Interviewer: What surface does this nanobody cover on TrmJ, the tRNA methyltransferase from Spirochaeta thermophila?

The target sequence is MVRVILVEPEGAENVGMVARAMANMGRERLVLVRPACDHLSPPAQRYAVHAESILEGARVCETLAEALDGVDLRVAVTRRHGQYRMPDLYLPEFPAFLAEFTGREVALVFGRERTGLTSEEVQACDLILTIPSSGSCPSLNLAQAVMVVLYELMRASFLSLAPNREEDLRPYLEEAVVRAREVLEKLGYYRNIPEEKVAFSVRKVIARMVRDRETAVRVSRFFSHVAARLDLHGKD

The starting nanobody is EVQLVESGGGLVQAGESLRLSCAASGSITRILMMGWYRQPPGKQREGVAAIFLGRLINYAESVKGRFAISKANAKNTVYLQMNSLRPEDTAVYYCKVLLSDGPYWGQGTQVTVSS

Computed backbone of the complex, before any changes:
Amino acid sequence: MVRVILVEPEGAENVGMVARAMANMGRERLVLVRPACDHLSPPAQRYAVHAESILEGARVCETLAEALDGVDLRVAVTRRHGQYRMPDLYLPEFPAFLAEFTGREVALVFGRERTGLTSEEVQACDLILTIPSSGSCPSLNLAQAVMVVLYELMRASFLSLAPNREEDLRPYLEEAVVRAREVLEKLGYYRNIPEEKVAFSVRKVIARMVRDRETAVRVSRFFSHVAARLDLHGKD
Amino acid sequence: EVQLVESGGGLVQAGESLRLSCAASGSITRILMMGWYRQPPGKQREGVAAIFLGRLINYAESVKGRFAISKANAKNTVYLQMNSLRPEDTAVYYCKVLLSDGPYWGQGTQVTVSS
Repeated sequence: MVRVILVEPEGAENVGMVARAMANMGRERLVLVRPACDHLSPPAQRYAVHAESILEGARVCETLAEALDGVDLRVAVTRRHGQYRMPDLYLPEFPAFLAEFTGREVALVFGRERTGLTSEEVQACDLILTIPSSGSCPSLNLAQAVMVVLYELMRASFLSLAPNREEDLRPYLEEAVVRAREVLEKLGYYRNIPEEKVAFSVRKVIARMVRDRETAVRVSRFFSHVAARLDLHGKD
Repeated sequence: EVQLVESGGGLVQAGESLRLSCAASGSITRILMMGWYRQPPGKQREGVAAIFLGRLINYAESVKGRFAISKANAKNTVYLQMNSLRPEDTAVYYCKVLLSDGPYWGQGTQVTVSS
């Protein structure tokens, strides 16, 4: 379970946009610590279309410790990577990390729009999570930061639903590559391009397409069928 | 390119101890996690103990208080001290390392605990 905690959010509109991001990403548990705005006000509701229940169900806490009660992993989302003697991750590493973590309740803690989290608030967490950026732009606004983190978790969850992700796919991948190269040979593709460059490119493309055994077999079958059609109809 | 060398498995009687070790070598990038998983006979593989980012330690409830995971001062090596072993702990034990570019598994070592 994922809990989104906003510490002293300053804009009602921002809280509304956060709630909408949560609804879009299938999250529902919103907690506000000493909000500096009314999360039930018309400005918040206006930006939380289809997410009103998240705003209405939001817990309001007086302290971060209260908001973190019952949490197994406390994650501070901040740009302060490496500034503390704490474990830290960049966002792309977080889904794989979380997939291996056995705790049930994870809190993502976001700070004030202008000032972020205090040093005390960061150190109240177990882990620092940093969203990488170009470095030439200002930091993401609150709702953007929440959306990006939740999207990374949604994307990883979606990919983990793909069947046979952990199977050894090497034999099936190699078969698909062989069949694709046979088609290209029959089409005369190598006559104008060195074969080793074609093989390298074909292998890279197929490796990105093949996520499970069933897909690999379908790709191999497709190219085998094309190769057979080329033999039947001539390949001039 | 990443190699995991596991050692320390074997046959023991209930109540005895074993110590597993796992050393990762090769093209080691940023280590997100090192840990131990096990596959009991006829069951799915399950997590046992892990160290995340060199500091956050996580145990399965069934081994808490009996097993201890630790790392060597030199990084890339993890140990699992298994005390008060029970027949239920019988499994193939696998080392797992999670790098930035994905997970790597050891070949596994058999641990058999007789009654």

Designer: It covers a helix bearing the target's E93, A96, F97 and E100, flanked by loops containing P87 to L89 and F101 to T102. The patch mixes acidic and hydrophobic side chains. Numbering is sequential along each chain, not an antibody scheme. Every structure and outcome here is a prediction, with no measured affinity behind it.

Interviewer: The first candidate changes the binder's L to K at position 32 and L to V at position 56. Would that be worth keeping?

Designer: No, predicted binding declines sharply. In the starting design, L32 in CDR1 rests against the target's E93, and L56 in CDR2 against its P87. The variant has no reliable placement, and this pair alone cannot tell us which mutation is responsible.

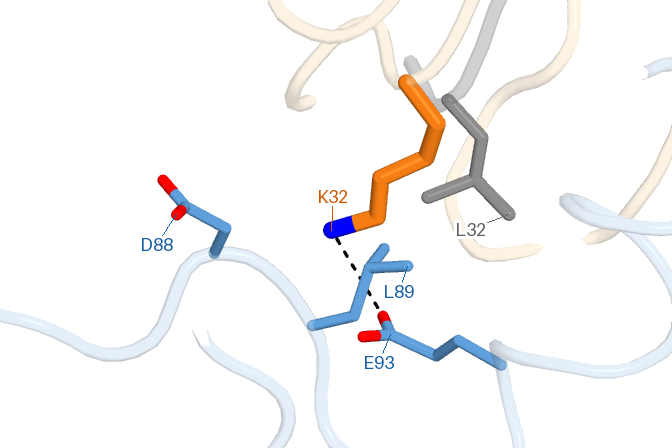
L to K at binder position 32 near the target's D88, L89 and E93, with the old side chain gray, the new one orange and target residues blue. The close-ups each come from a single predicted structure, whose polar contacts are dashed; only those that persist from model to model count as bonds in the text.

Interviewer: Compare M to H at position 33 with the running best. Which binds more tightly?

Designer: The running best, still the starting design, is predicted to. The binder's M33 in CDR1 lies against the target's E100, whereas the histidine variant finds no convincing pose. A rigid, polar ring may fit less well than flexible methionine.

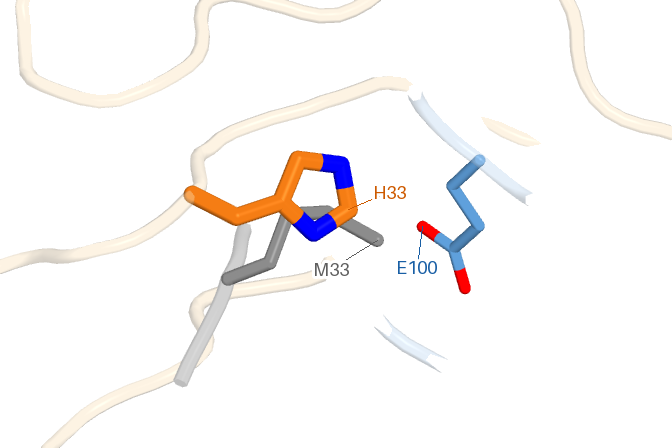
M to H at binder position 33, beside the target's E100.

Interviewer: What's the likely effect of F to N at position 52 with S to R at position 100?

Designer: Likely a large loss in predicted binding. The binder's F52 in CDR2 nestles against the target's F97, E100 and F101, while its S100 in CDR3 hydrogen-bonds to the target's E93. The variant's pose is uncertain. Losing the aromatic ring could be costly, but so could crowding in an arginine.

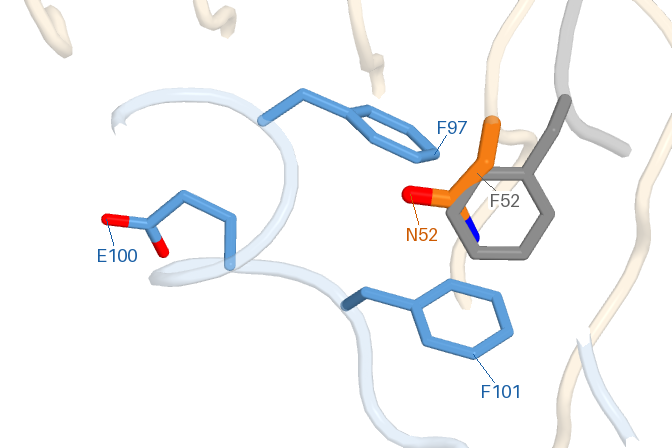
F to N at binder position 52, with the target's F97, E100 and F101.

Interviewer: Would L to V at position 56 be worth adopting alone?

Designer: No, modelled binding falls steeply, and no dependable pose remains. Valine is shorter and branches nearer the backbone, so it may miss the target's P87 or disturb CDR2. This mutation could account for the first candidate's result by itself.

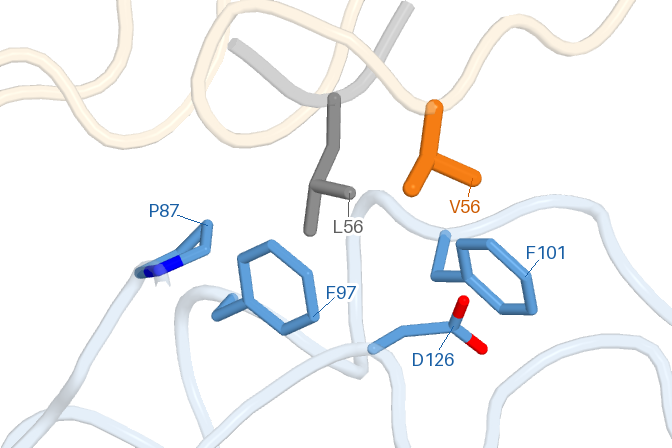
L to V at binder position 56, with the target's P87, F97, F101 and D126.

Interviewer: Which binds more tightly, R to I at position 55 or the running best?

Designer: The running best, by prediction. The binder's R55 in CDR2 touches the target's P87 and hydrogen-bonds to the backbone of its R85. Isoleucine keeps the proline contact but cannot form that bond, which suggests arginine's polar tip matters.

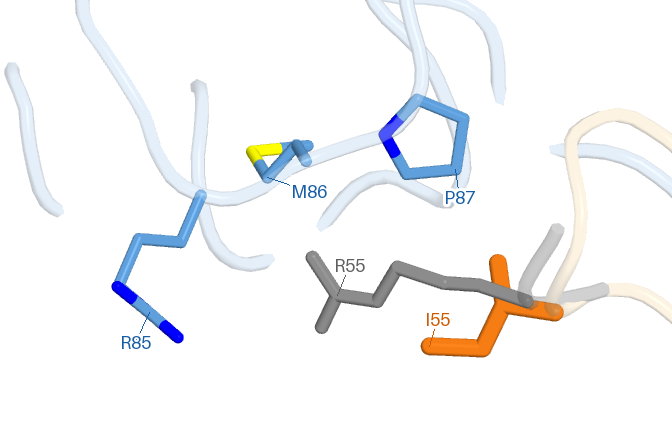
R to I at binder position 55, near the target's R85, M86 and P87.

Interviewer: What should we expect from Y to I at position 59 with K to P at position 96?

Designer: A large predicted loss, with no trustworthy pose. The binder's Y59 has no consistent target contact, but its K96 in CDR3 lies along the target's E100 and forms a salt bridge with it. Proline removes the charge and constrains the backbone, making it the likelier cause, though neither mutation is isolated.

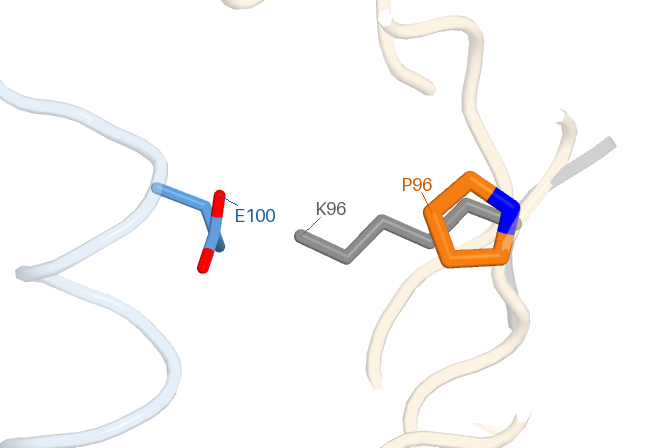
K to P at binder position 96, beside the target's E100.

Interviewer: Would L to F at position 53 with N to Q at position 58 be worth keeping?

Designer: No, computed binding declines. In CDR2, L53 touches the target's P87, L89 and F97, and phenylalanine adds L127. Glutamine retains N58's contact with the target's F101 and its hydrogen bonds to the side chain and backbone of T102, while also pressing against that threonine. The contacts don't explain the decline.

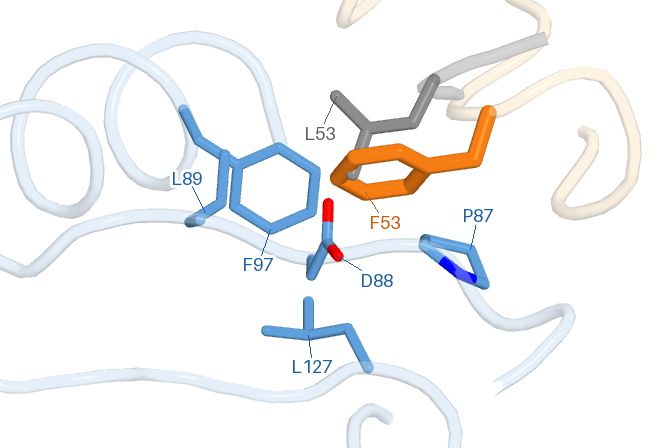
L to F at binder position 53, with the target's P87, D88, L89, F97 and L127.

Interviewer: How does M to I at position 33 compare with the running best?

Designer: The running best is predicted to bind far more tightly. Methionine's contact with the target's E100 gives way to an unresolved pose. Since polar histidine and hydrophobic isoleucine both fare worse, the position probably favors methionine's slender, unbranched shape.

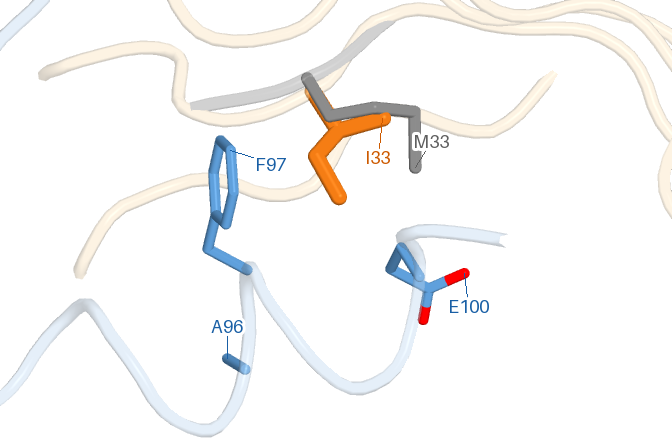
M to I at binder position 33, overlaid on the earlier design's pose near the target's A96, F97 and E100.

Interviewer: What's the likely effect of L to F at position 53 alone?

Designer: Likely a large loss of binding, and the model cannot place the variant reliably. The ring may be too bulky or rigid for leucine's spot among the target's P87, L89 and F97. The milder decline alongside Q58 suggests that the cost depends on context.

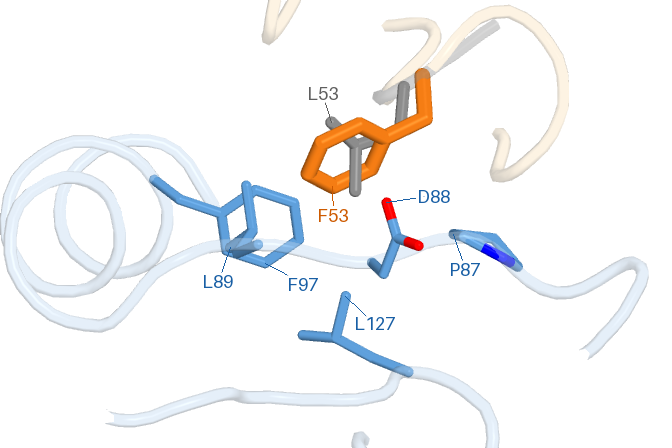
L to F at binder position 53, overlaid on the earlier design's pose with the target's P87, D88, L89, F97 and L127.

Interviewer: Would L to H at position 53 with K to Y at position 96 be worth adopting?

Designer: No, predicted binding drops sharply, without a credible pose. Histidine puts a polar ring where leucine meets the target's hydrophobic residues, and tyrosine cannot form lysine's salt bridge to the target's E100. Either could be responsible, and the starting design remains the running best.

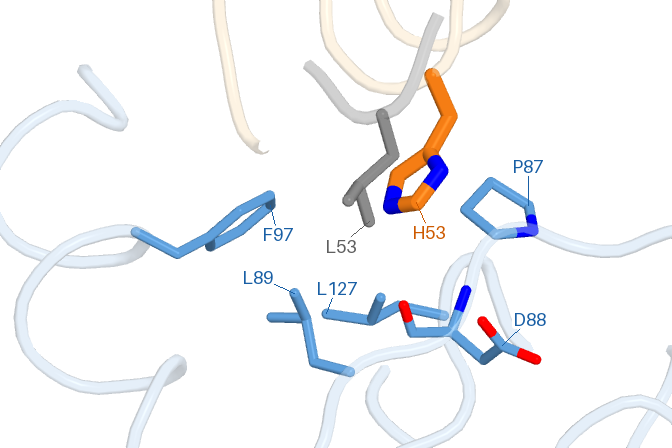
L to H at binder position 53, overlaid on the earlier design's pose with the target's P87, D88, L89, F97 and L127.

Interviewer: Compare L to K at position 32 plus K to H at position 96 with the running best. Which binds more tightly?

Designer: The variant is predicted to, and it becomes the running best. Where L32 only rested against the target's E93, K32 forms a salt bridge with it and lies against L89. Lysine's charged tip and hydrocarbon stem seem suited to that mixed surface. H96 still touches the target's E100, with a hydrogen bond replacing the salt bridge.

The pose also shifts. The binder's L53 leaves the target's P87 and L89 and meets D88. Its R55 gains a salt bridge to D88 and a hydrogen bond to the backbone of D126, while its S100 loses the bond to E93. For now, the credit belongs to the pair.

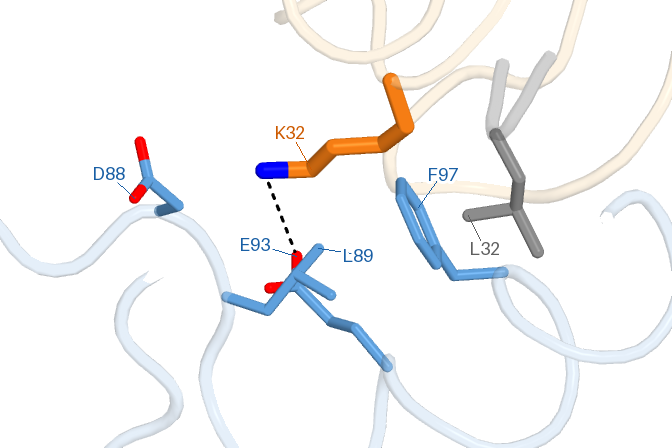
L to K at binder position 32, with the target's D88, L89, E93 and F97.

Interviewer: On that background, what's the likely effect of R to L at position 30 with S to T at position 100?

Designer: Likely a loss in binding, and the modelled pose moves again. R30 in CDR1 now only grazes the target's P87 and D88, and leucine makes no lasting contact. Serine and threonine both just brush the target's E93. Removing positive charge near D88 may matter, but such faint contacts explain little.

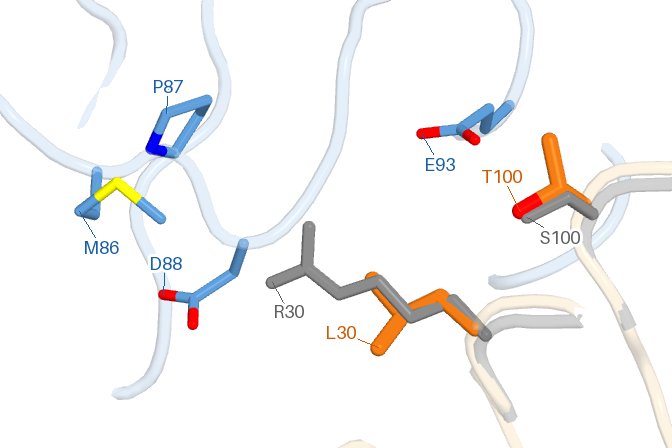
R to L at binder position 30 and S to T at position 100, with the target's M86, P87, D88 and E93.

Interviewer: Would L to S at position 53 be worth keeping?

Designer: No, expected binding declines greatly, and the pose becomes uncertain. In the running best, L53 sits against the target's D88, F97 and L127. Serine is probably too small and polar to fill that space. Taken with the phenylalanine result, this points to a medium-sized hydrophobic side chain.

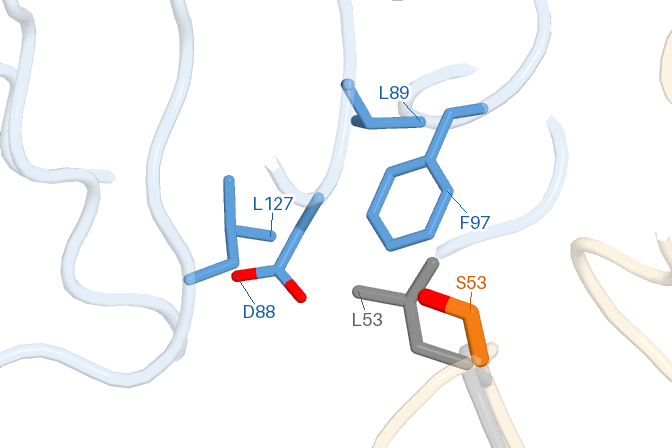
L to S at binder position 53, overlaid on the earlier design's pose with the target's D88, L89, F97 and L127.

Interviewer: Which binds more tightly, the running best or K to Q at position 32 with R to Y at position 55?

Designer: The running best, by a wide predicted margin, and the variant has no settled pose. Neutral replacements cannot keep K32's salt bridge to the target's E93 or R55's to D88, and R55's bond to the D126 backbone is also at risk. Lost charge is a plausible cause, though I can't apportion it.

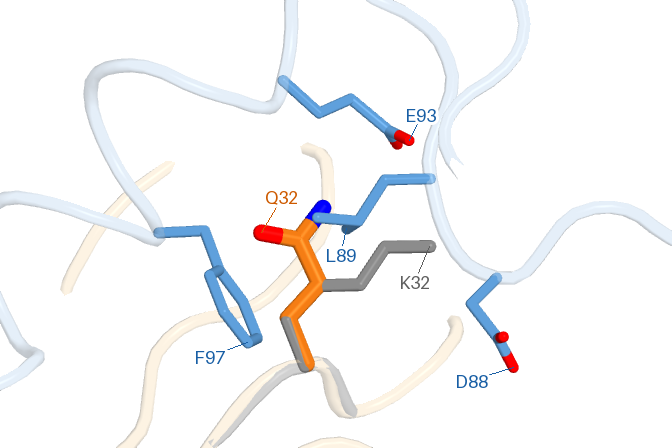
K to Q at binder position 32, overlaid on the earlier design's pose with the target's D88, L89, E93 and F97.

Interviewer: What's the likely effect of H to K at position 96?

Designer: Likely a gain in binding, and the mutation is carried forward. Histidine's hydrogen bond to the target's E100 becomes a salt bridge again, and the binder's S100 regains its bond to E93. Lysine's reach and dependable charge probably suit the glutamate better. This suggests the earlier pair's gain comes from K32.

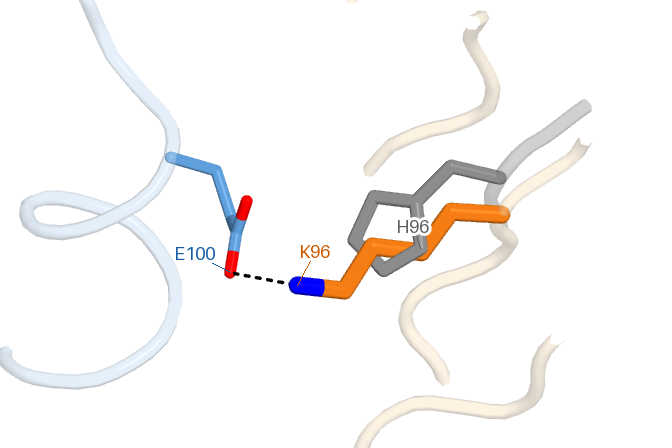
H to K at binder position 96, beside the target's E100.

Interviewer: Which design is best overall?

Designer: That last candidate, whose sequence is EVQLVESGGGLVQAGESLRLSCAASGSITRIKMMGWYRQPPGKQREGVAAIFLGRLINYAESVKGRFAISKANAKNTVYLQMNSLRPEDTAVYYCKVLLSDGPYWGQGTQVTVSS

It differs from the start only by L to K at position 32, yet is predicted to bind far better, with moderate confidence in the modelled interface.

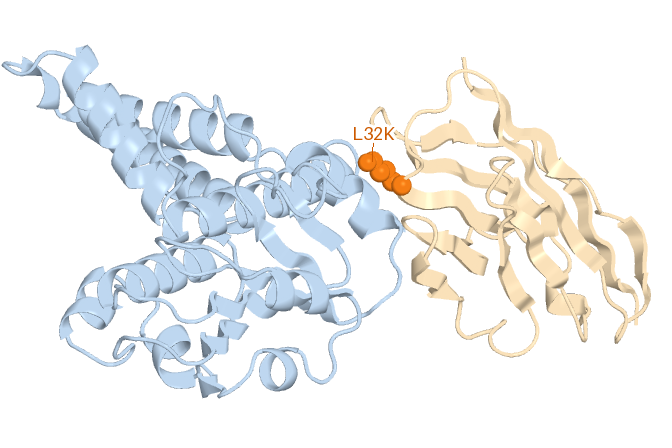
The whole final complex, with the target pale blue, the binder pale orange and the side chain that differs from the start as orange spheres.

Interviewer: So what does this target want from a binder?

Designer: The predictions favor positive charges around a closely fitted hydrophobic center. The binder's K32 pairs with the target's E93 while touching L89 and bonding to the D88 backbone. Its K96 pairs with E100, and its R30 and R55 with D88.

In the center, the binder's F52, L53 and L98 meet the target's F97, with slender M33 against E100 and L56 now against D126. The binder's Y37, N58 and S100 supply hydrogen bonds to the target's E100, T102 and E93 respectively. The evidence for F52, R30, N58 and S100 comes from contacts and paired mutations, and for Y37 and L98 from contacts alone.

The predictions disfavor removing those positive charges, putting a ring or an early branch at 33, shortening leucine to valine at 56, or making 53 either aromatic or small and polar.